A helical surface that mixes acidic, basic and nonpolar side chains poses an awkward problem for an antibody. Covering it strips water from charged groups, and that cost must be repaid by well-placed partners and close packing. The target here, a DUF1798 domain-containing protein, presents such a surface. All structures and binding effects described below are predicted by computation, and none has been measured in a laboratory.

The target sequence is: MDNQTLLEHTQNLRIWIEEAYKQYQKRKAEEEYPSYDFYTDIQPAVVTFDQKMEEWLTAAISFIEQAKPRYLHQEQLEAVKENGKEVVLQSYFGKQHAPRVKNLVESVVYTLNLLIEEIKKRS

The starting antibody Fv is: VH: EVQLVQSGAEVKKPGASVKVSCKASGYDIDDYKMHWVRQAPGQGLEWIGYIWAGLGITTYRRKFQGRVTMTADTSTSTVYMELSSLRSEDTAVYYCARESSDSNGLAYWGQGTLVTVSS VL: DVQVTQSPSSLSASVGDRVTITCRSSQSLPFSPFFNFLSWYLHKPGKAPQLLIYEASKRASGVPDRFSGSGSGTDFTLTISSLQPEDFATYYCQQEFGSSYTFGQGTKVEIK

Co-folded model of the target and the binder:
């Protein structure tokens, strides 16, 4: 995956997280909101997210091994995978407190933004 | 009731900068993206970018990258768009617009701010 | 980059006419289930744009029943079933792709 493709993938993951958080907020604000079916809605979305996340994570780790940015480390990239998945799940059926979900989103977005900036420096 | 009120018209020379404000009321600006859209005379609508203040996110259309900066002041519920290195083709009406609570459609619009760039 | 093309660029019509405007994107769905939203706007000179349709087919609050949207993938349509005097305006579709929002070039609907 070249740097331009990694940049686009990273931006698309950030948008996915933004929209998942928007969906979570909408669900938390409404008493009558649609329920999602696990097998037709939730599981396919999570499988797709996991696949795209693994593709991204492999390429992002390879990028930082070569670029060696000062403030962006492998552990932060791995946390994007774990925290991003939780945000996506919360967008469908989450009961988690709003401050907790916001903290997950901020953590993921912060790391994705760091990577975006590092890629742009080398473009 | 959601309302977006923009700053007044500006006249600028080429090479200058302009900073347009958008004061929001009726909601918390941390919770929604605020977009900026412009229309030059005789042209269509053109998306510039958005800011999501609550998450610290800015996204700019590629052609504006490096010339546009969006900021927010939560204490005054105001979003700003600054466009630098102005050219005559930047003459346009600039709008702020907020997304719907239900979708990415831009449901709420400011009244527009005319920015004129002339020598 | 993504391009969004409206057809026609302009049309002339009379009050009561059925009007159809099409919007085609050069690129299909992103990899996220939340992307690829299409909206329609009405815009008159000296006024802010007005959201008519979101998510391809859903009417925004306060929009009359004569406005309807349809389509999926890359091809979308706005229909005005019986044109009213206030409907003479320029119409824009708008598609979200990844981190970008893209407006079509506009369709001007003029009185015949």
């Amino acid at each position: 995956m070249d740097n331009q493709t990694l940049l686009e993938h990273t931006q698309n993951l950030r948008i996915w997280i933004e929209e998942a958080y928007k969906q979570y907020q909408k669900r938390k604000a409404e008493e009558e909101y649609p329920s999602y079916d696990f097998y037709t809605d939730i599981q396919p979305a999570v499988v797709t997210f996991d696949q795209k996340m693994e593709e991204w994570l492999t390429a992002a780790i390879s990028f930082i091994e070569q670029a060696k940015p000062r403030y962006l480390h492998q552990e932060q990239l791995e946390a994007v995978k774990e925290n991003g998945k939780e945000v996506v799940l919360q967008s469908y059926f989450g009961k988690q407190h709003a401050p907790r979900v916001k903290n997950l989103v901020e953590s993921v977005v912060y790391t994705l933004n760091l990577l975006i900036e590092e890629i742009k420096k080398r473009s | 009731e959601v309302q977006l009120v923009q700053s007044g018209a500006e006249v600028k020379k080429p090479g200058a900068s302009v900073k347009v404000s958008c004061k929001a009321s009726g909601y918390d600006i941390d919770d929604y993206k605020m977009h900026w859209v412009r229309q030059a005379p005789g042209q269509g609508l053109e998306w510039i970018g958005y800011i999501w203040a609550g998450l610290g996110i800015t996204t700019y259309r590629r052609k504006f990258q490096g010339r546009v900066t969006m900021t927010a002041d939560t204490s005054t519920s105001t979003v700003y768009m600054e466009l630098s290195s102005l050219r005559s083709e930047d003459t346009a009406v600039y709008y702020c617009a907020r997304e719907s609570s239900d979708s990415n459609g831009l449901a709420y619009w400011g009244q527009g701010t005319l920015v004129t760039v002339s020598s | 980059d993504v391009q969004v093309t409206q057809s026609p660029s302009s049309l002339s019509a009379s009050v009561g006419d059925r009007v159809t405007i099409t919007c085609r994107s050069s690129q299909s769905l992103p990899f996220s289930p939340f992307f690829n939203f299409l909206s329609w706007y009405l815009h008159k000179p000296g006024k802010a744009p007005q959201l008519l349709i979101y998510e391809a087919s859903k009417r925004a609050s306060g929009v009359p029943d004569r406005f309807s949207g349809s389509g999926s993938g890359t091809d979308f349509t706005l229909t005005i079933s019986s044109l009213q005097p206030e409907d003479f305006a320029t119409y824009y579709c708008q598609q979200e792709f990844g981190s970008s929002y893209t407006f079509g070039q506009g369709t001007k609907v003029e009185i015949k």

Heavy- and light-chain residues carry the prefixes H: and L: and are numbered sequentially along each chain; target residues have no prefix. Each trial modifies the parent sequence, meaning the best design so far, and is judged against it. The starting Fv has no reliably modelled position on the target.

## Trial 1: H:Y50K/L:S32Y

A tyrosine in CDR-H2 becomes lysine, and a serine in CDR-L1 becomes tyrosine. Neither original residue has assignable contacts. The pair is predicted to be deleterious. Placement remains uncertain, and the effects of the two substitutions cannot be separated.

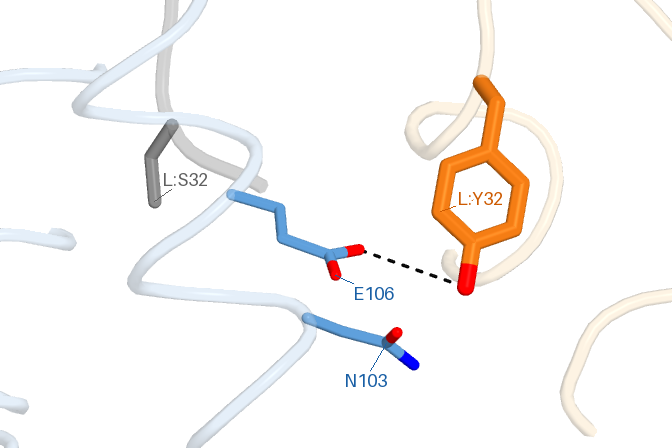
L:S32Y is shown near N103 and E106, with the old binder laid onto the new pose, the old side chain gray, the new one orange and target residues blue. These views use one predicted model apiece and draw its polar contacts as dashes; the text follows the consensus of the predictions, so the two can differ.

## Trial 2: H:K33Y

Tyrosine replaces a CDR-H1 lysine whose partners are undefined. The prediction is that this substitution is deleterious. No dependable binding mode emerges, so the loss of positive charge is only a possible explanation.

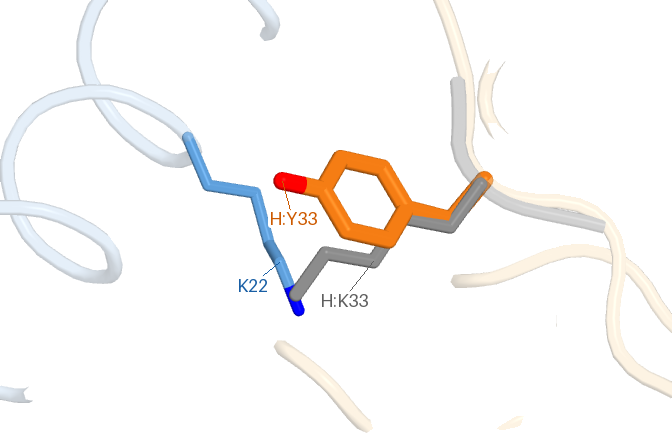
H:K33Y is drawn with K22, the old binder superimposed on the new pose.

## Trial 3: H:D31Y/L:F34W

An aspartate in CDR-H1 becomes tyrosine, while a phenylalanine in CDR-L1 grows to tryptophan. Their contacts in the parent sequence are unknown. Together the substitutions are predicted to be deleterious. The added aromatic surface does not settle the Fv into a defined position.

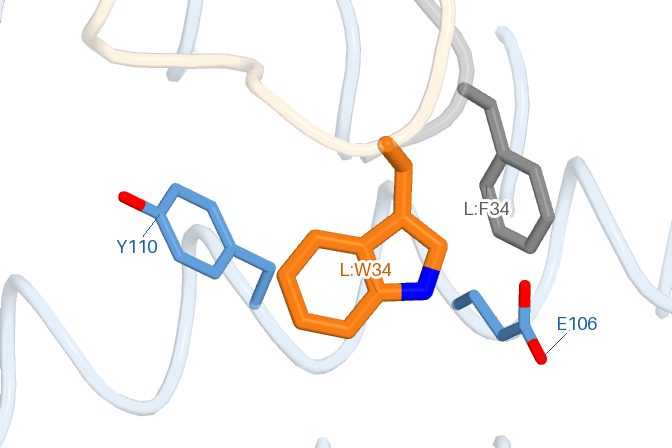
L:F34W appears with E106 and Y110, the old binder overlaid on the new pose.

## Trial 4: H:S101N

In CDR-H3, a serine with no established partner exchanges its hydroxyl for the larger amide of asparagine. A deleterious effect is predicted. The modelled complex is too uncertain to supply a reason.

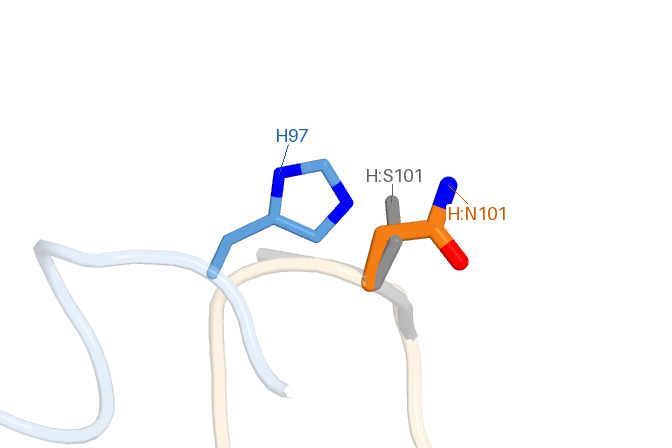
H:S101N is shown with H97, after the old binder is laid onto the new pose.

## Trial 5: H:E99Q/H:N104D

These substitutions move a negative charge along CDR-H3, between positions whose contacts are unresolved. The move is predicted to be deleterious. With the orientation still undefined, either the lost carboxylate or the added one could be responsible.

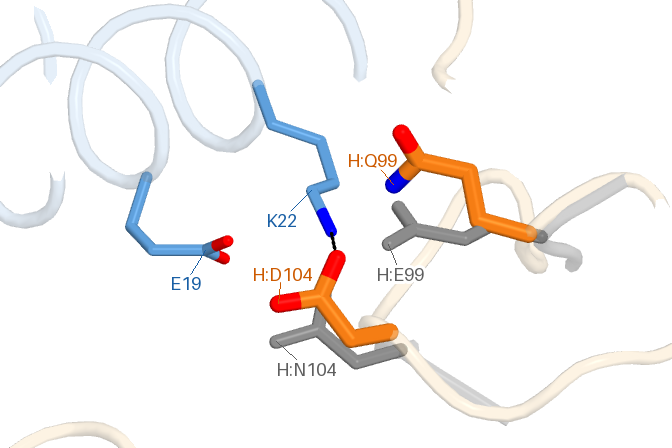
H:E99Q and H:N104D are drawn with E19 and K22.

## Trial 6: H:K33A

The CDR-H1 lysine, still without an assigned partner, is cut back to alanine. This is predicted to be deleterious, and the starting Fv remains the parent sequence. No trustworthy contacts appear, but the results for both alanine and tyrosine suggest that the position favors a long, positive side chain.

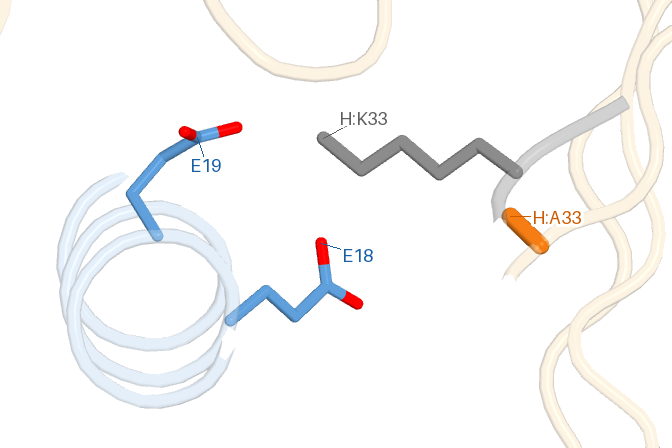
H:K33A is shown with E18 and E19.

## Trial 7: H:N104Y

Tyrosine replaces the CDR-H3 asparagine, whose surroundings are undetermined. The substitution is predicted to be beneficial and enters the parent sequence. The Fv now adopts a credible pose, with H:Y104 lying against K22. An aromatic ring can cover the methylene groups of a lysine, which may help anchor the loop in this sequence background.

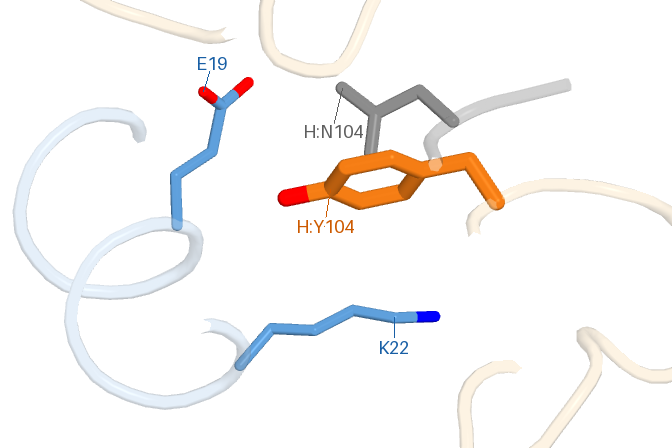
H:N104Y appears alongside E19 and K22.

## Trial 8: H:I57D

H:I57 in CDR-H2 rests against R14, E18 and V109, and here it becomes aspartate. The predicted effect is strongly deleterious. The complex loses its defined arrangement, probably because a carboxylate offers V109 little nonpolar surface and brings negative charge close to E18.

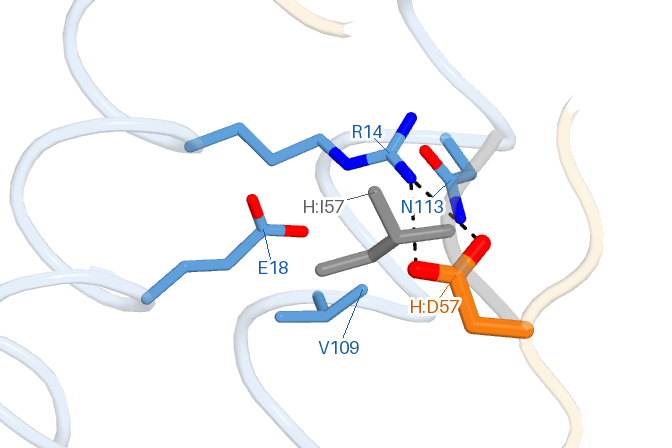
H:I57D is drawn with R14, E18, V109 and N113.

## Trial 9: H:Y50T/H:G56I

Within CDR-H2, H:Y50 hydrogen-bonds to E18, and the backbone of H:G56 hydrogen-bonds to N113. Replacing them with threonine and isoleucine is predicted to be strongly deleterious. The Fv can no longer be placed reliably. Threonine may be too short to reach E18, and isoleucine may distort a backbone conformation suited to glycine, but the trial does not distinguish these causes.

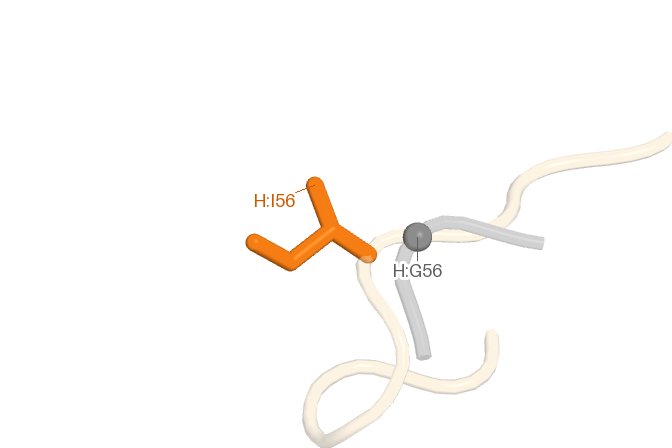
H:G56I is shown, with no target residue near enough to be drawn.

## Trial 10: H:K33R

H:K33, which now forms a salt bridge with E18, becomes arginine. This substitution is predicted to be strongly beneficial and is carried forward. H:R33 keeps the salt bridge and also packs against E18. Unlike alanine or tyrosine, arginine preserves the charge, and its broad, flat guanidinium group probably engages the glutamate more fully than the lysine amine does.

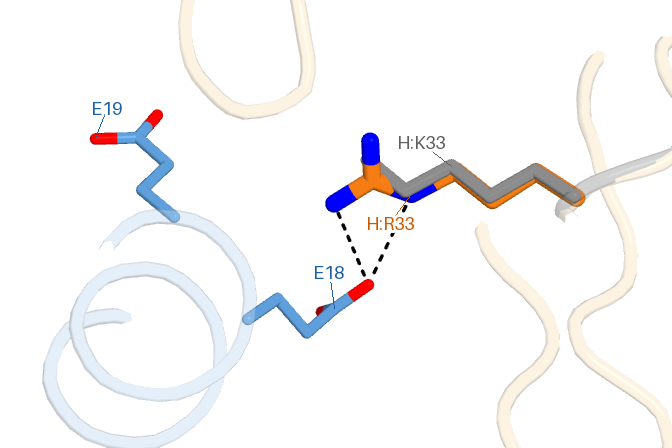
H:K33R is shown beside E18 and E19.

## Trial 11: H:I57R/H:S103D

Arginine replaces the isoleucine that touches R14, E18 and V109, while aspartate replaces a CDR-H3 serine whose backbone hydrogen-bonds to K22. A strongly deleterious effect is predicted for the pair, and the binding mode becomes uncertain. Although each new charge has a potential partner nearby, arginine may crowd the space beside V109 and repel R14, and aspartate may disturb its loop. Neither can be blamed individually.

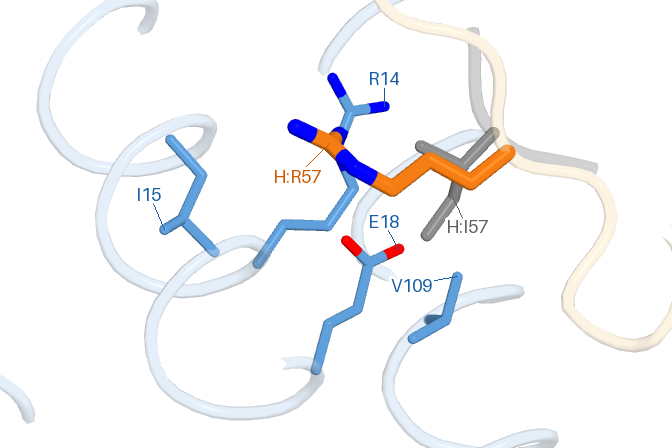
H:I57R appears with R14, I15, E18 and V109.

## Trial 12: H:I29L/H:L55I

Each residue is exchanged for its isomer. H:I29 in CDR-H1 has no persistent target contact, whereas H:L55 in CDR-H2 touches V105 and hydrogen-bonds through its backbone to N113. The combination is predicted to be beneficial, and both substitutions are retained.

H:L29 still makes no lasting contact. H:I55 packs against Y21 as well as V105, but lacks the bond to N113. Elsewhere, H:D30 gains a salt bridge with K102 and H:E99 packs against K22, while L:E55 loses its salt bridge with K26 and H:R33 approaches the like charge of K22. Better nonpolar fit may outweigh these costs, although an indirect contribution from H:L29 is also possible.

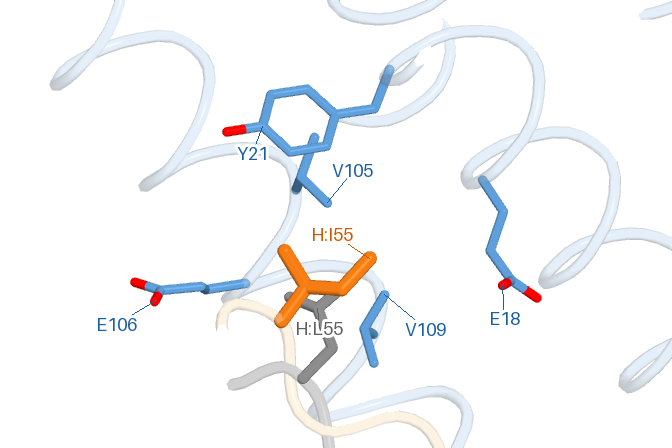
H:L55I is drawn among E18, Y21, V105, E106 and V109.

## Trial 13: H:I57V/L:E96D

Both side chains become one carbon smaller. H:I57 lies against R14, E18 and V109, and L:E96 in CDR-L3 does not consistently touch the target. The pair is predicted to be beneficial and joins the parent sequence. H:V57 keeps the same partners and L:D96 acquires none, so the contacts do not explain the gain. Valine does preserve the branched, nonpolar character that aspartate and arginine lack.

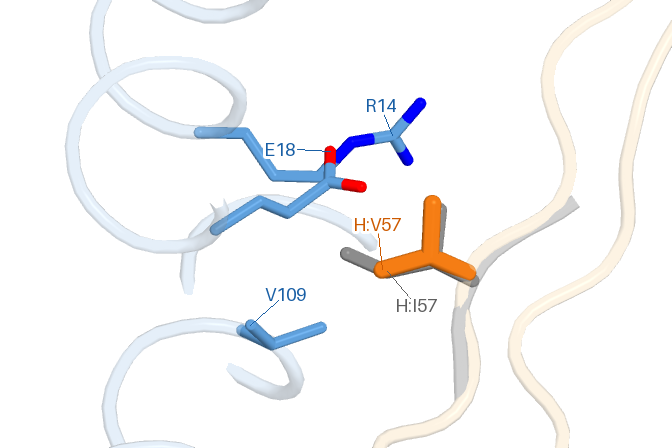
H:I57V is shown with R14, E18 and V109.

## Trial 14: H:Y104N

The tyrosine lying against K22 reverts to the original asparagine. The reversion is predicted to be beneficial and is kept. H:N104 hydrogen-bonds to E19, which also gains a salt bridge with H:R33 and packing from L:F97. In exchange, L:S32 loses its hydrogen bond to E19, and L:F34 no longer packs against Q23 and Y92.

The contrast with trial 7 suggests that this position depends on its context. Tyrosine may help an unsettled interface form, whereas with H:R33 and the other substitutions present, the smaller amide may let partners gather around E19.

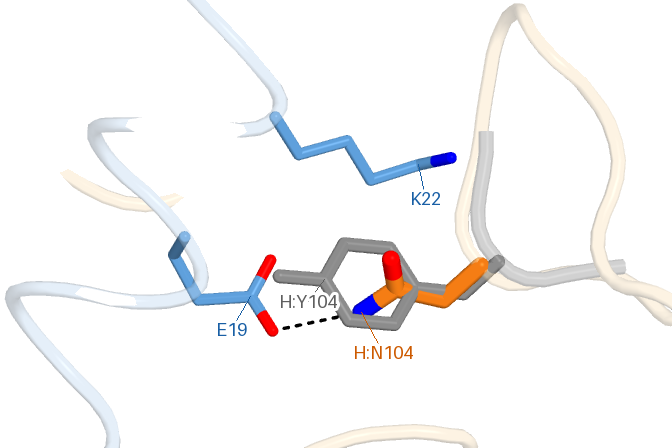
H:Y104N is drawn with E19 and K22.

## The resulting design

The best design overall comes from trial 14: VH: EVQLVQSGAEVKKPGASVKVSCKASGYDLDDYRMHWVRQAPGQGLEWIGYIWAGIGVTTYRRKFQGRVTMTADTSTSTVYMELSSLRSEDTAVYYCARESSDSNGLAYWGQGTLVTVSS VL: DVQVTQSPSSLSASVGDRVTITCRSSQSLPFSPFFNFLSWYLHKPGKAPQLLIYEASKRASGVPDRFSGSGSGTDFTLTISSLQPEDFATYYCQQDFGSSYTFGQGTKVEIK

It differs from the start by H:I29L/H:K33R/H:L55I/H:I57V/L:E96D. Together these substitutions are predicted to be strongly beneficial, and the interface is modelled with confidence.

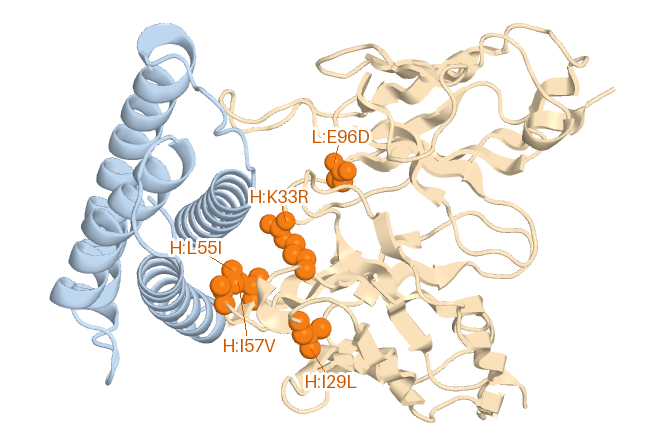
The final complex is shown with the target pale blue, the binder pale orange and side chains that differ from the start as orange spheres.

## What this target wants from a binder

The predictions favor matching charges around E18, E19 and K22. Arginine at H:33 bridges both glutamates, supported by hydrogen bonds from H:Y50 to E18 and, in this background, from H:N104 to E19. Acidic H:E99 pairs with K22, which also bonds to the backbones of H:S100 and H:S103, while H:D30 pairs with K102.

They also favor close nonpolar packing. Aromatic H:W52 covers E18, Y21 and K22, and compact, branched residues at H:55 and H:57 meet Y21, V105 and V109. Nearby, H:G56 bonds to N113, and H:T58 and H:T59 bond to R14. The light chain adds rings, with L:F31 and L:P33 against W16 and L:F97 against I15 and E19.

The predictions argue against removing the positive charge at H:33 or introducing charge at H:57. With less certainty, because the evidence comes from paired substitutions, they also discourage replacing H:Y50, adding bulk at H:56, and placing aspartate at H:103 or H:104.